# Mutating a minibinder against dihydrofolate reductase

The target is dihydrofolate reductase from *Paucilactobacillus*.

Target sequence: MIGFIWAEDLDGNIGSNGQLPWHLPADMARFKKLTTGHTIVMGKATYESMKRPLPKRRNIVLSSSLEERDGIEIVRNISELSKLLAGIDDDIYIIGGAGVFNSTVSMADHLFRTVIESRYNGDTKIPPIDYSNWRLIEQFDHAADEKNESGYRFETWQKLNVE

Starting binder: PSALERALEVLAREAEKKGLRVRAFRDRGGRLYVYIRDLEDGETLFVSAPPAMGDEEIARNVRALADIVENSDREEAIELLFIYKARQ

All structures and binding outcomes here are computed predictions, not measurements.

## Step 1: L45Y

For the L45Y variant, predicted affinity falls sharply relative to the starting binder. The binder's Leu45, on strand 3, only grazes target Arg52. With tyrosine there, no reliable binding arrangement emerges. The ring may be too bulky, but there are no contacts to confirm that. The starting binder remains the parent sequence.

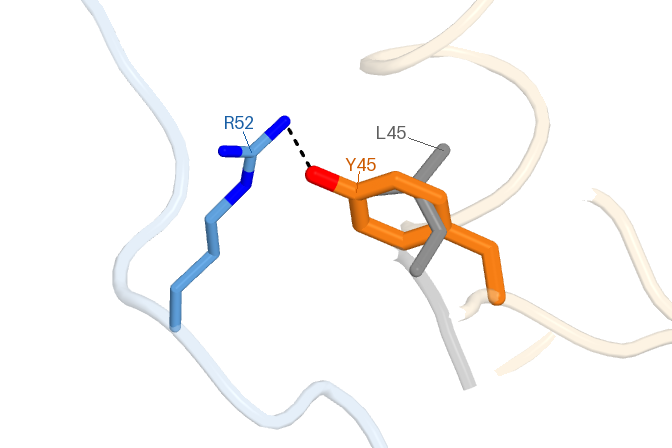
L45Y beside target Arg52, with the old side chain gray, the new one orange and the target blue. These views use one predicted model apiece and draw its polar contacts as dashes; the text counts only contacts that most of the models share.

## Step 2: F82Q

In the prediction, F82Q renders the binder stickier toward the target. On binder helix 3, Phe82 rests against target Arg52. Glutamine keeps that contact, adds target Met50 and Leu54, and hydrogen-bonds to the backbone of Arg52 and Pro53. This loop probably rewards an amide because it offers polar backbone groups that a phenyl ring cannot satisfy. F82Q joins the parent sequence.

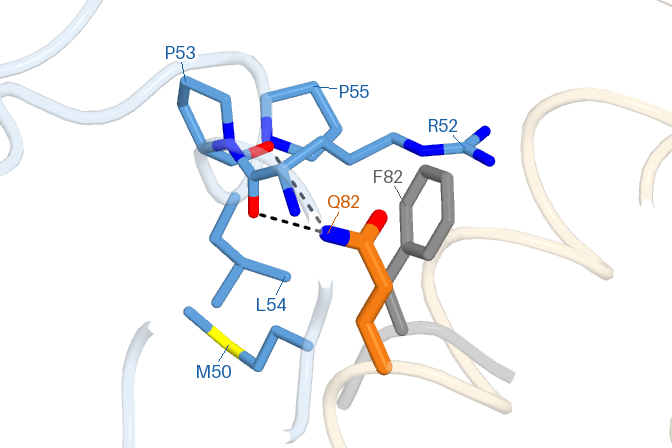
F82Q with target Met50, Arg52, Pro53, Leu54 and Pro55.

## Step 3: A49T+R87Y+Q88I

A49T+R87Y+Q88I leaves a binder predicted to be weaker. Arg87, on binder helix 3, forms a salt bridge with target Asp27, bonds to the Ile5 backbone and touches Trp6 and Phe31. Tyrosine keeps Phe31 and reaches Ala7 and Leu20, but offers Asp27 a neutral hydrogen bond instead.

The binder's Thr49, on strand 3, only brushes target Gln19, while its terminal Ile88 meets Gly18 and Gln19. No single mutation can be blamed, and all three are dropped.

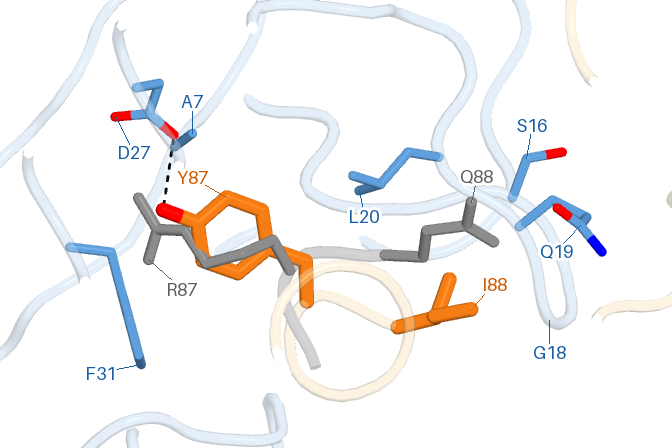
R87Y+Q88I among target residues including Gly18, Gln19, Asp27 and Phe31.

## Step 4: Q82E

With Q82E, computed affinity falls below that of the parent sequence. Glutamate still touches target Met50 and Arg52, but loses Leu54 and trades the backbone bonds to Arg52 and Pro53 for one to Lys51. Although shaped like glutamine, a charged glutamate cannot donate hydrogen bonds to backbone carbonyls, which may explain the loss. The binder keeps Gln82.

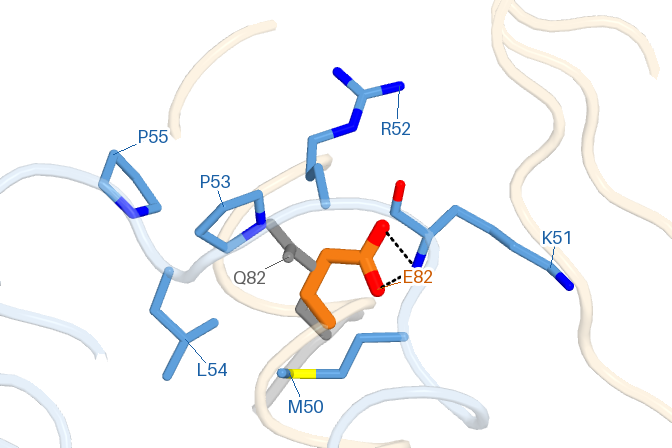
Q82E alongside the target loop from Met50 to Pro55.

## Step 5: E79Q

E79Q makes the modelled binder much less sticky. Glu79, on binder helix 3, forms salt bridges with target Lys32 and Arg57. Neutral glutamine makes neither, lying against Arg52, Leu54 and Pro55. The binder shifts on the target, and its Gln82 loses its backbone hydrogen bonds. The negative charge appears to hold the helix in register, and Glu79 stays.

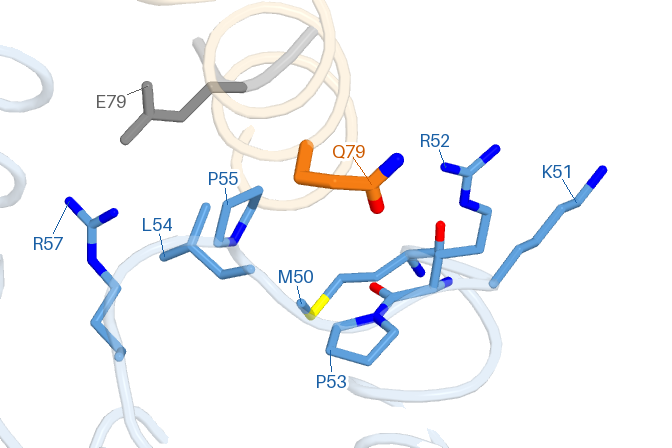
E79Q with target Met50 through Pro55, and Arg57.

## Step 6: I83T

I83T leaves a far weaker binder in the prediction. Ile83, on binder helix 3, nestles among target Met28, Phe31, Lys32 and Leu54. Threonine retains only Met28 and Phe31. Smaller and more polar, it probably fills this largely greasy patch poorly. New contacts elsewhere do not compensate, and the mutation is discarded.

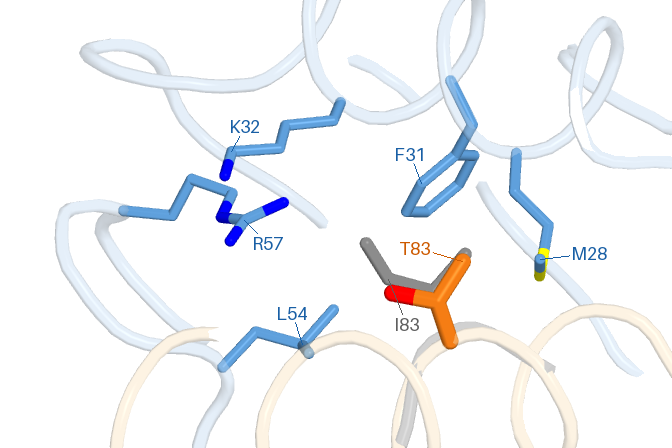
I83T amid target Met28, Phe31, Lys32, Leu54 and Arg57.

## Step 7: S48Y

For the S48Y variant, predicted affinity rises. Ser48, on binder strand 3, makes backbone-to-backbone hydrogen bonds with target Gly18 and Leu20, whereas tyrosine finds no lasting partner on the target. Meanwhile, binder Leu45 settles against target Arg52, and binder Gln82 loses target Met50. These contacts do not explain the improvement. S48Y is carried forward.

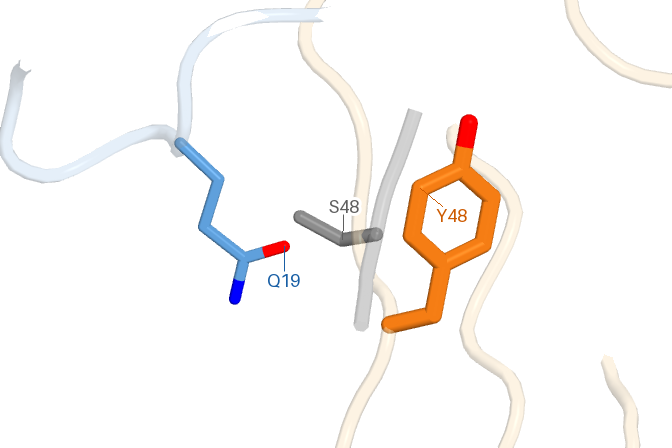
S48Y near target Gln19, with the old binder overlaid on the new pose.

## Step 8: A49Y

A49Y is predicted to make the binder less sticky. Alanine and tyrosine alike only skim target Gln19 from this strand 3 position. Along the strand, binder Leu45 moves from target Arg52 to Met50 and Lys51, and binder Glu43 also meets Lys51. The reason for the decline is unclear, and the parent sequence is unchanged.

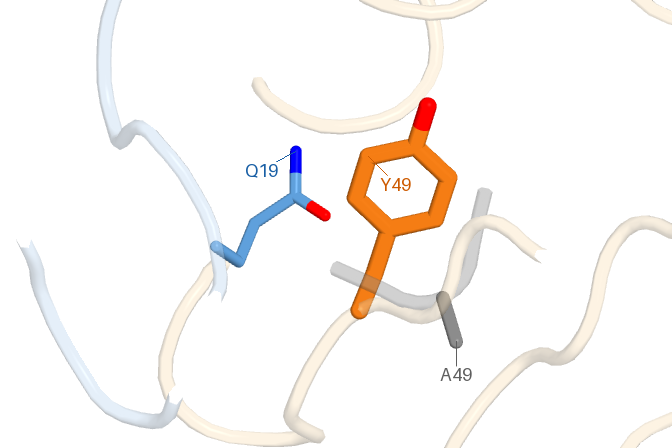
A49Y next to target Gln19.

## Step 9: F46P+A49Y+Y84R

F46P+A49Y+Y84R yields a binder expected to be stronger. On binder helix 3, Tyr84 lies against target His23 and Met28. Arginine instead contacts Leu20 and hydrogen-bonds to the backbone of Leu20 and Trp22, a natural role for a long side chain rich in donors.

On binder strand 3, Pro46 and Tyr49 turn glancing contacts with target Lys51 and Gln19, respectively, into closer packing, and the backbone of binder Tyr48 bonds to Gln19. Since A49Y alone is unfavorable, the gain probably comes from the other mutations or from the combination. All three enter the parent sequence.

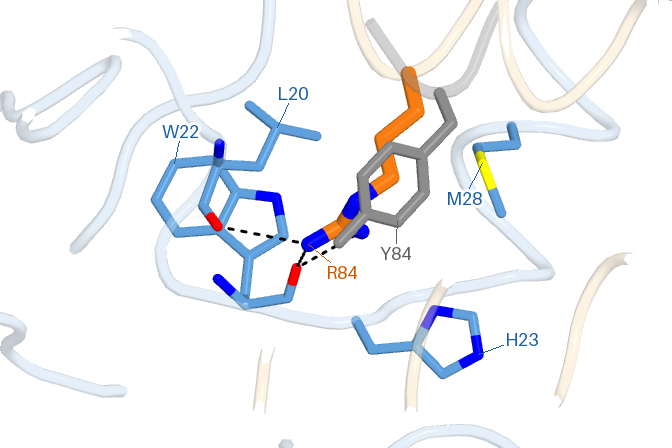
Y84R with target Leu20, Trp22, His23 and Met28.

## Step 10: R84T

With R84T, modelled affinity drops steeply. Threonine loses the bonds to the target's Leu20 and Trp22 backbone and scarcely reaches Met28. The binder's Pro46, Tyr48 and Tyr49 also lose their new contacts, suggesting that arginine's reach helps seat the strand as well. Arg84 is retained, though this comparison does not isolate its advantage over the earlier tyrosine.

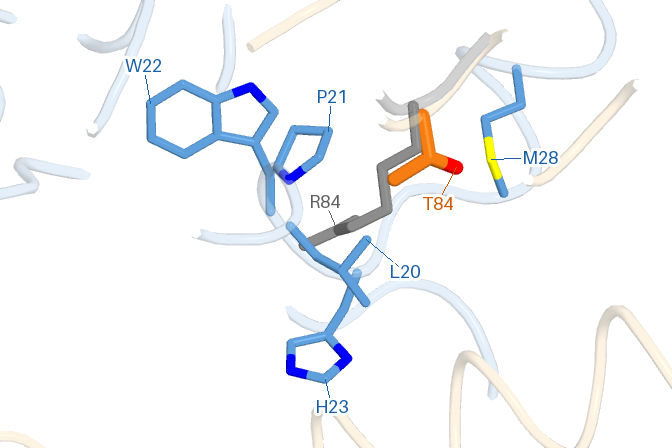
R84T with target Leu20 through His23, and Met28.

## Step 11: E57A+Q82F+A86D

E57A+Q82F+A86D renders the binder far less sticky in the prediction. In the parent sequence, Glu57 on helix 2 lightly touches target Ser16 and Asn17. On helix 3, binder Gln82 bonds to the target's Arg52 and Pro53 backbone, and binder Ala86 sits against target Met50.

The variant has no dependable placement from which to read contacts. Q82F undoes a favorable mutation, and A86D may put a charge against a nonpolar side chain, but the three effects cannot be separated. None is kept.

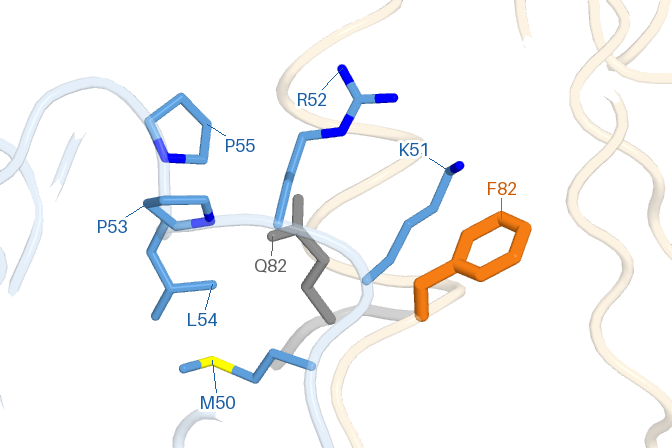
Q82F beside target Met50 through Pro55.

## Step 12: E43F

E43F gives a stronger predicted binder. Glu43, on binder strand 3, makes only marginal contact with target Arg52 despite their opposite charges. Phenylalanine lies against both Lys51 and Arg52, plausibly because their long side chains offer a ring a good packing surface. Binder Gln82 switches a backbone bond from target Pro53 to Met50, while binder Ile83 loses target Met28. E43F joins the parent sequence.

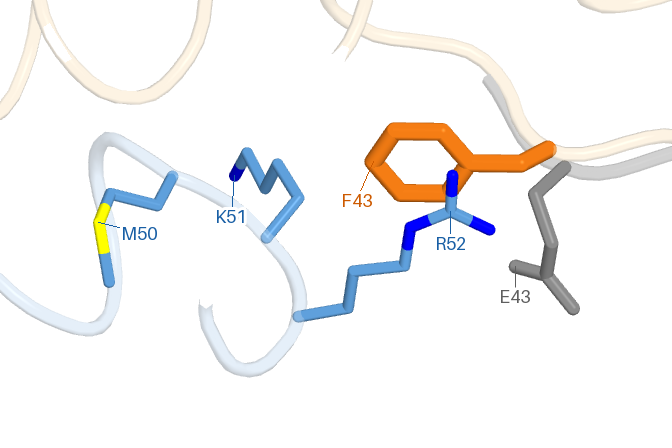
E43F with target Met50, Lys51 and Arg52.

## Step 13: E76L

For the E76L variant, computed affinity stays about level. Glu76, on binder helix 3, forms a salt bridge with target Lys32, and leucine leans on the same lysine. The bridge may be dispensable because binder Glu79 also pairs with that charge. The parent sequence keeps Glu76.

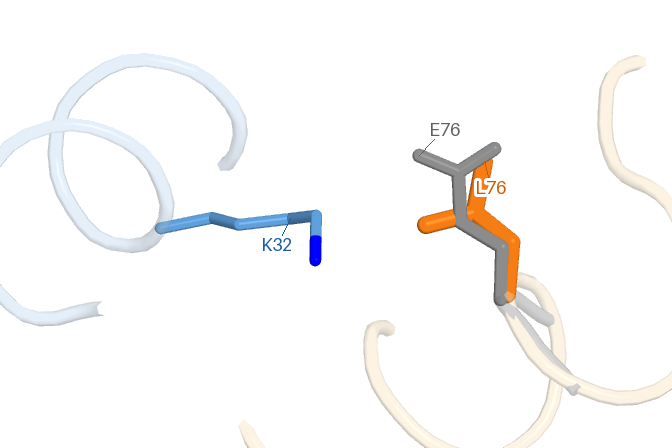
E76L beside target Lys32.

## Step 14: R87M

R87M makes the modelled binder neither noticeably more nor less sticky. Methionine gives up the salt bridge to target Asp27 and the contact with Trp6, keeps Leu20 and Phe31, and adds Met28. Nonpolar packing seems able to replace the charge pair, so that bridge alone is unlikely to explain step 3. The binder retains Arg87.

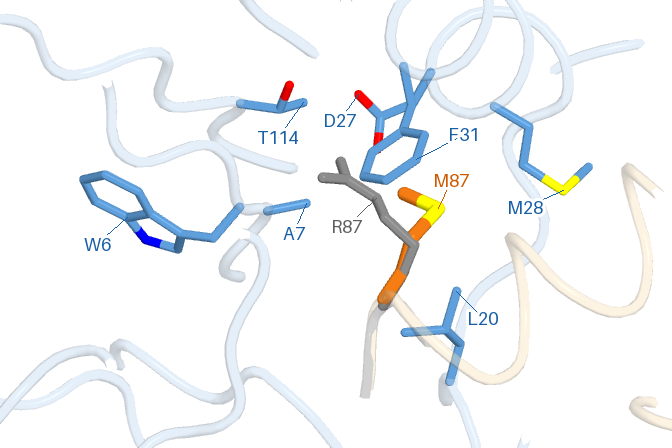
R87M among target residues including Trp6, Leu20, Asp27, Met28 and Phe31.

## Step 15: N61M

N61M leaves a binder predicted to be about equally good. Asn61, on binder helix 2, hydrogen-bonds to the backbone of target Leu20, while methionine just brushes Leu20 and Pro21. Binder Arg60 gains a bond to the target's Pro21 backbone and a salt bridge with Glu149, perhaps offsetting the loss. The mutation is not carried forward.

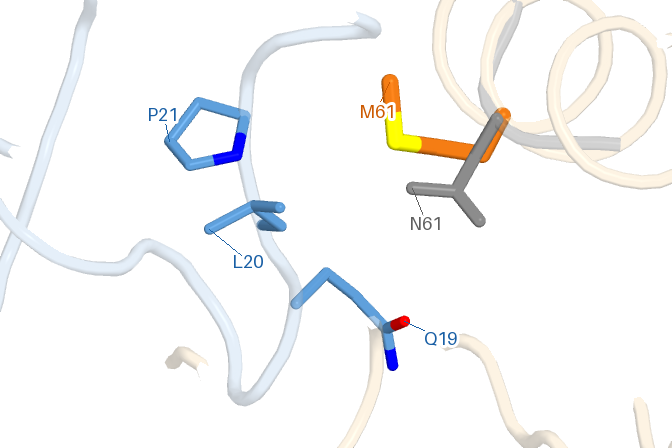
N61M near target Gln19, Leu20 and Pro21.

## The final design: E43F+F46P+S48Y+A49Y+F82Q+Y84R

The best design is the parent sequence from step 12. It has a confidently modelled interface and is predicted to bind far better than the start.

Final binder: PSALERALEVLAREAEKKGLRVRAFRDRGGRLYVYIRDLEDGFTLPVYYPPAMGDEEIARNVRALADIVENSDREEAIELLQIRKARQ

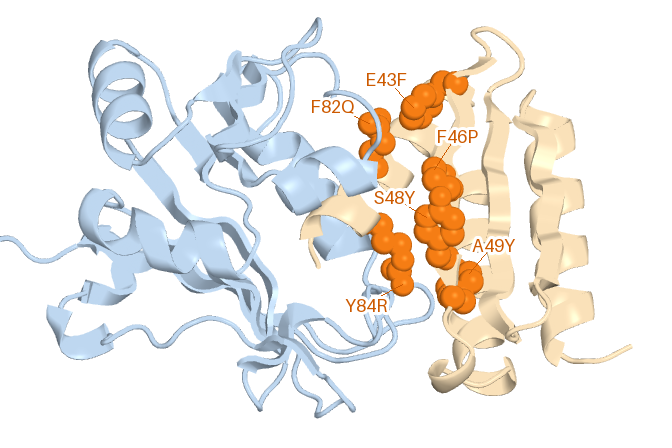
The final complex, with the target pale blue, the binder pale orange and side chains that differ from the start as orange spheres.

## What this target wants from a binder

The predictions favor an interface built around binder helix 3. Position 79 wants a negative charge facing target Lys32 and Arg57, and position 83 a sizable hydrophobic side chain against target Phe31 and Leu54. Positions 82 and 84 do best with glutamine and arginine, hydrogen-bond donors that reach the backbone of the target's loops.

On binder strand 3, the predictions prefer phenylalanine to glutamate at 43, against target Lys51 and Arg52. The binder's Tyr48 helps for unclear reasons, and its Pro46 and Tyr49 are supported only together with Arg84. Binder positions 61, 76 and 87 each tolerate the nonpolar replacement tried.

In the binder, the predictions argue against neutralizing 79, placing glutamate or phenylalanine at 82, shrinking 83 or 84 to threonine, and putting tyrosine at 45.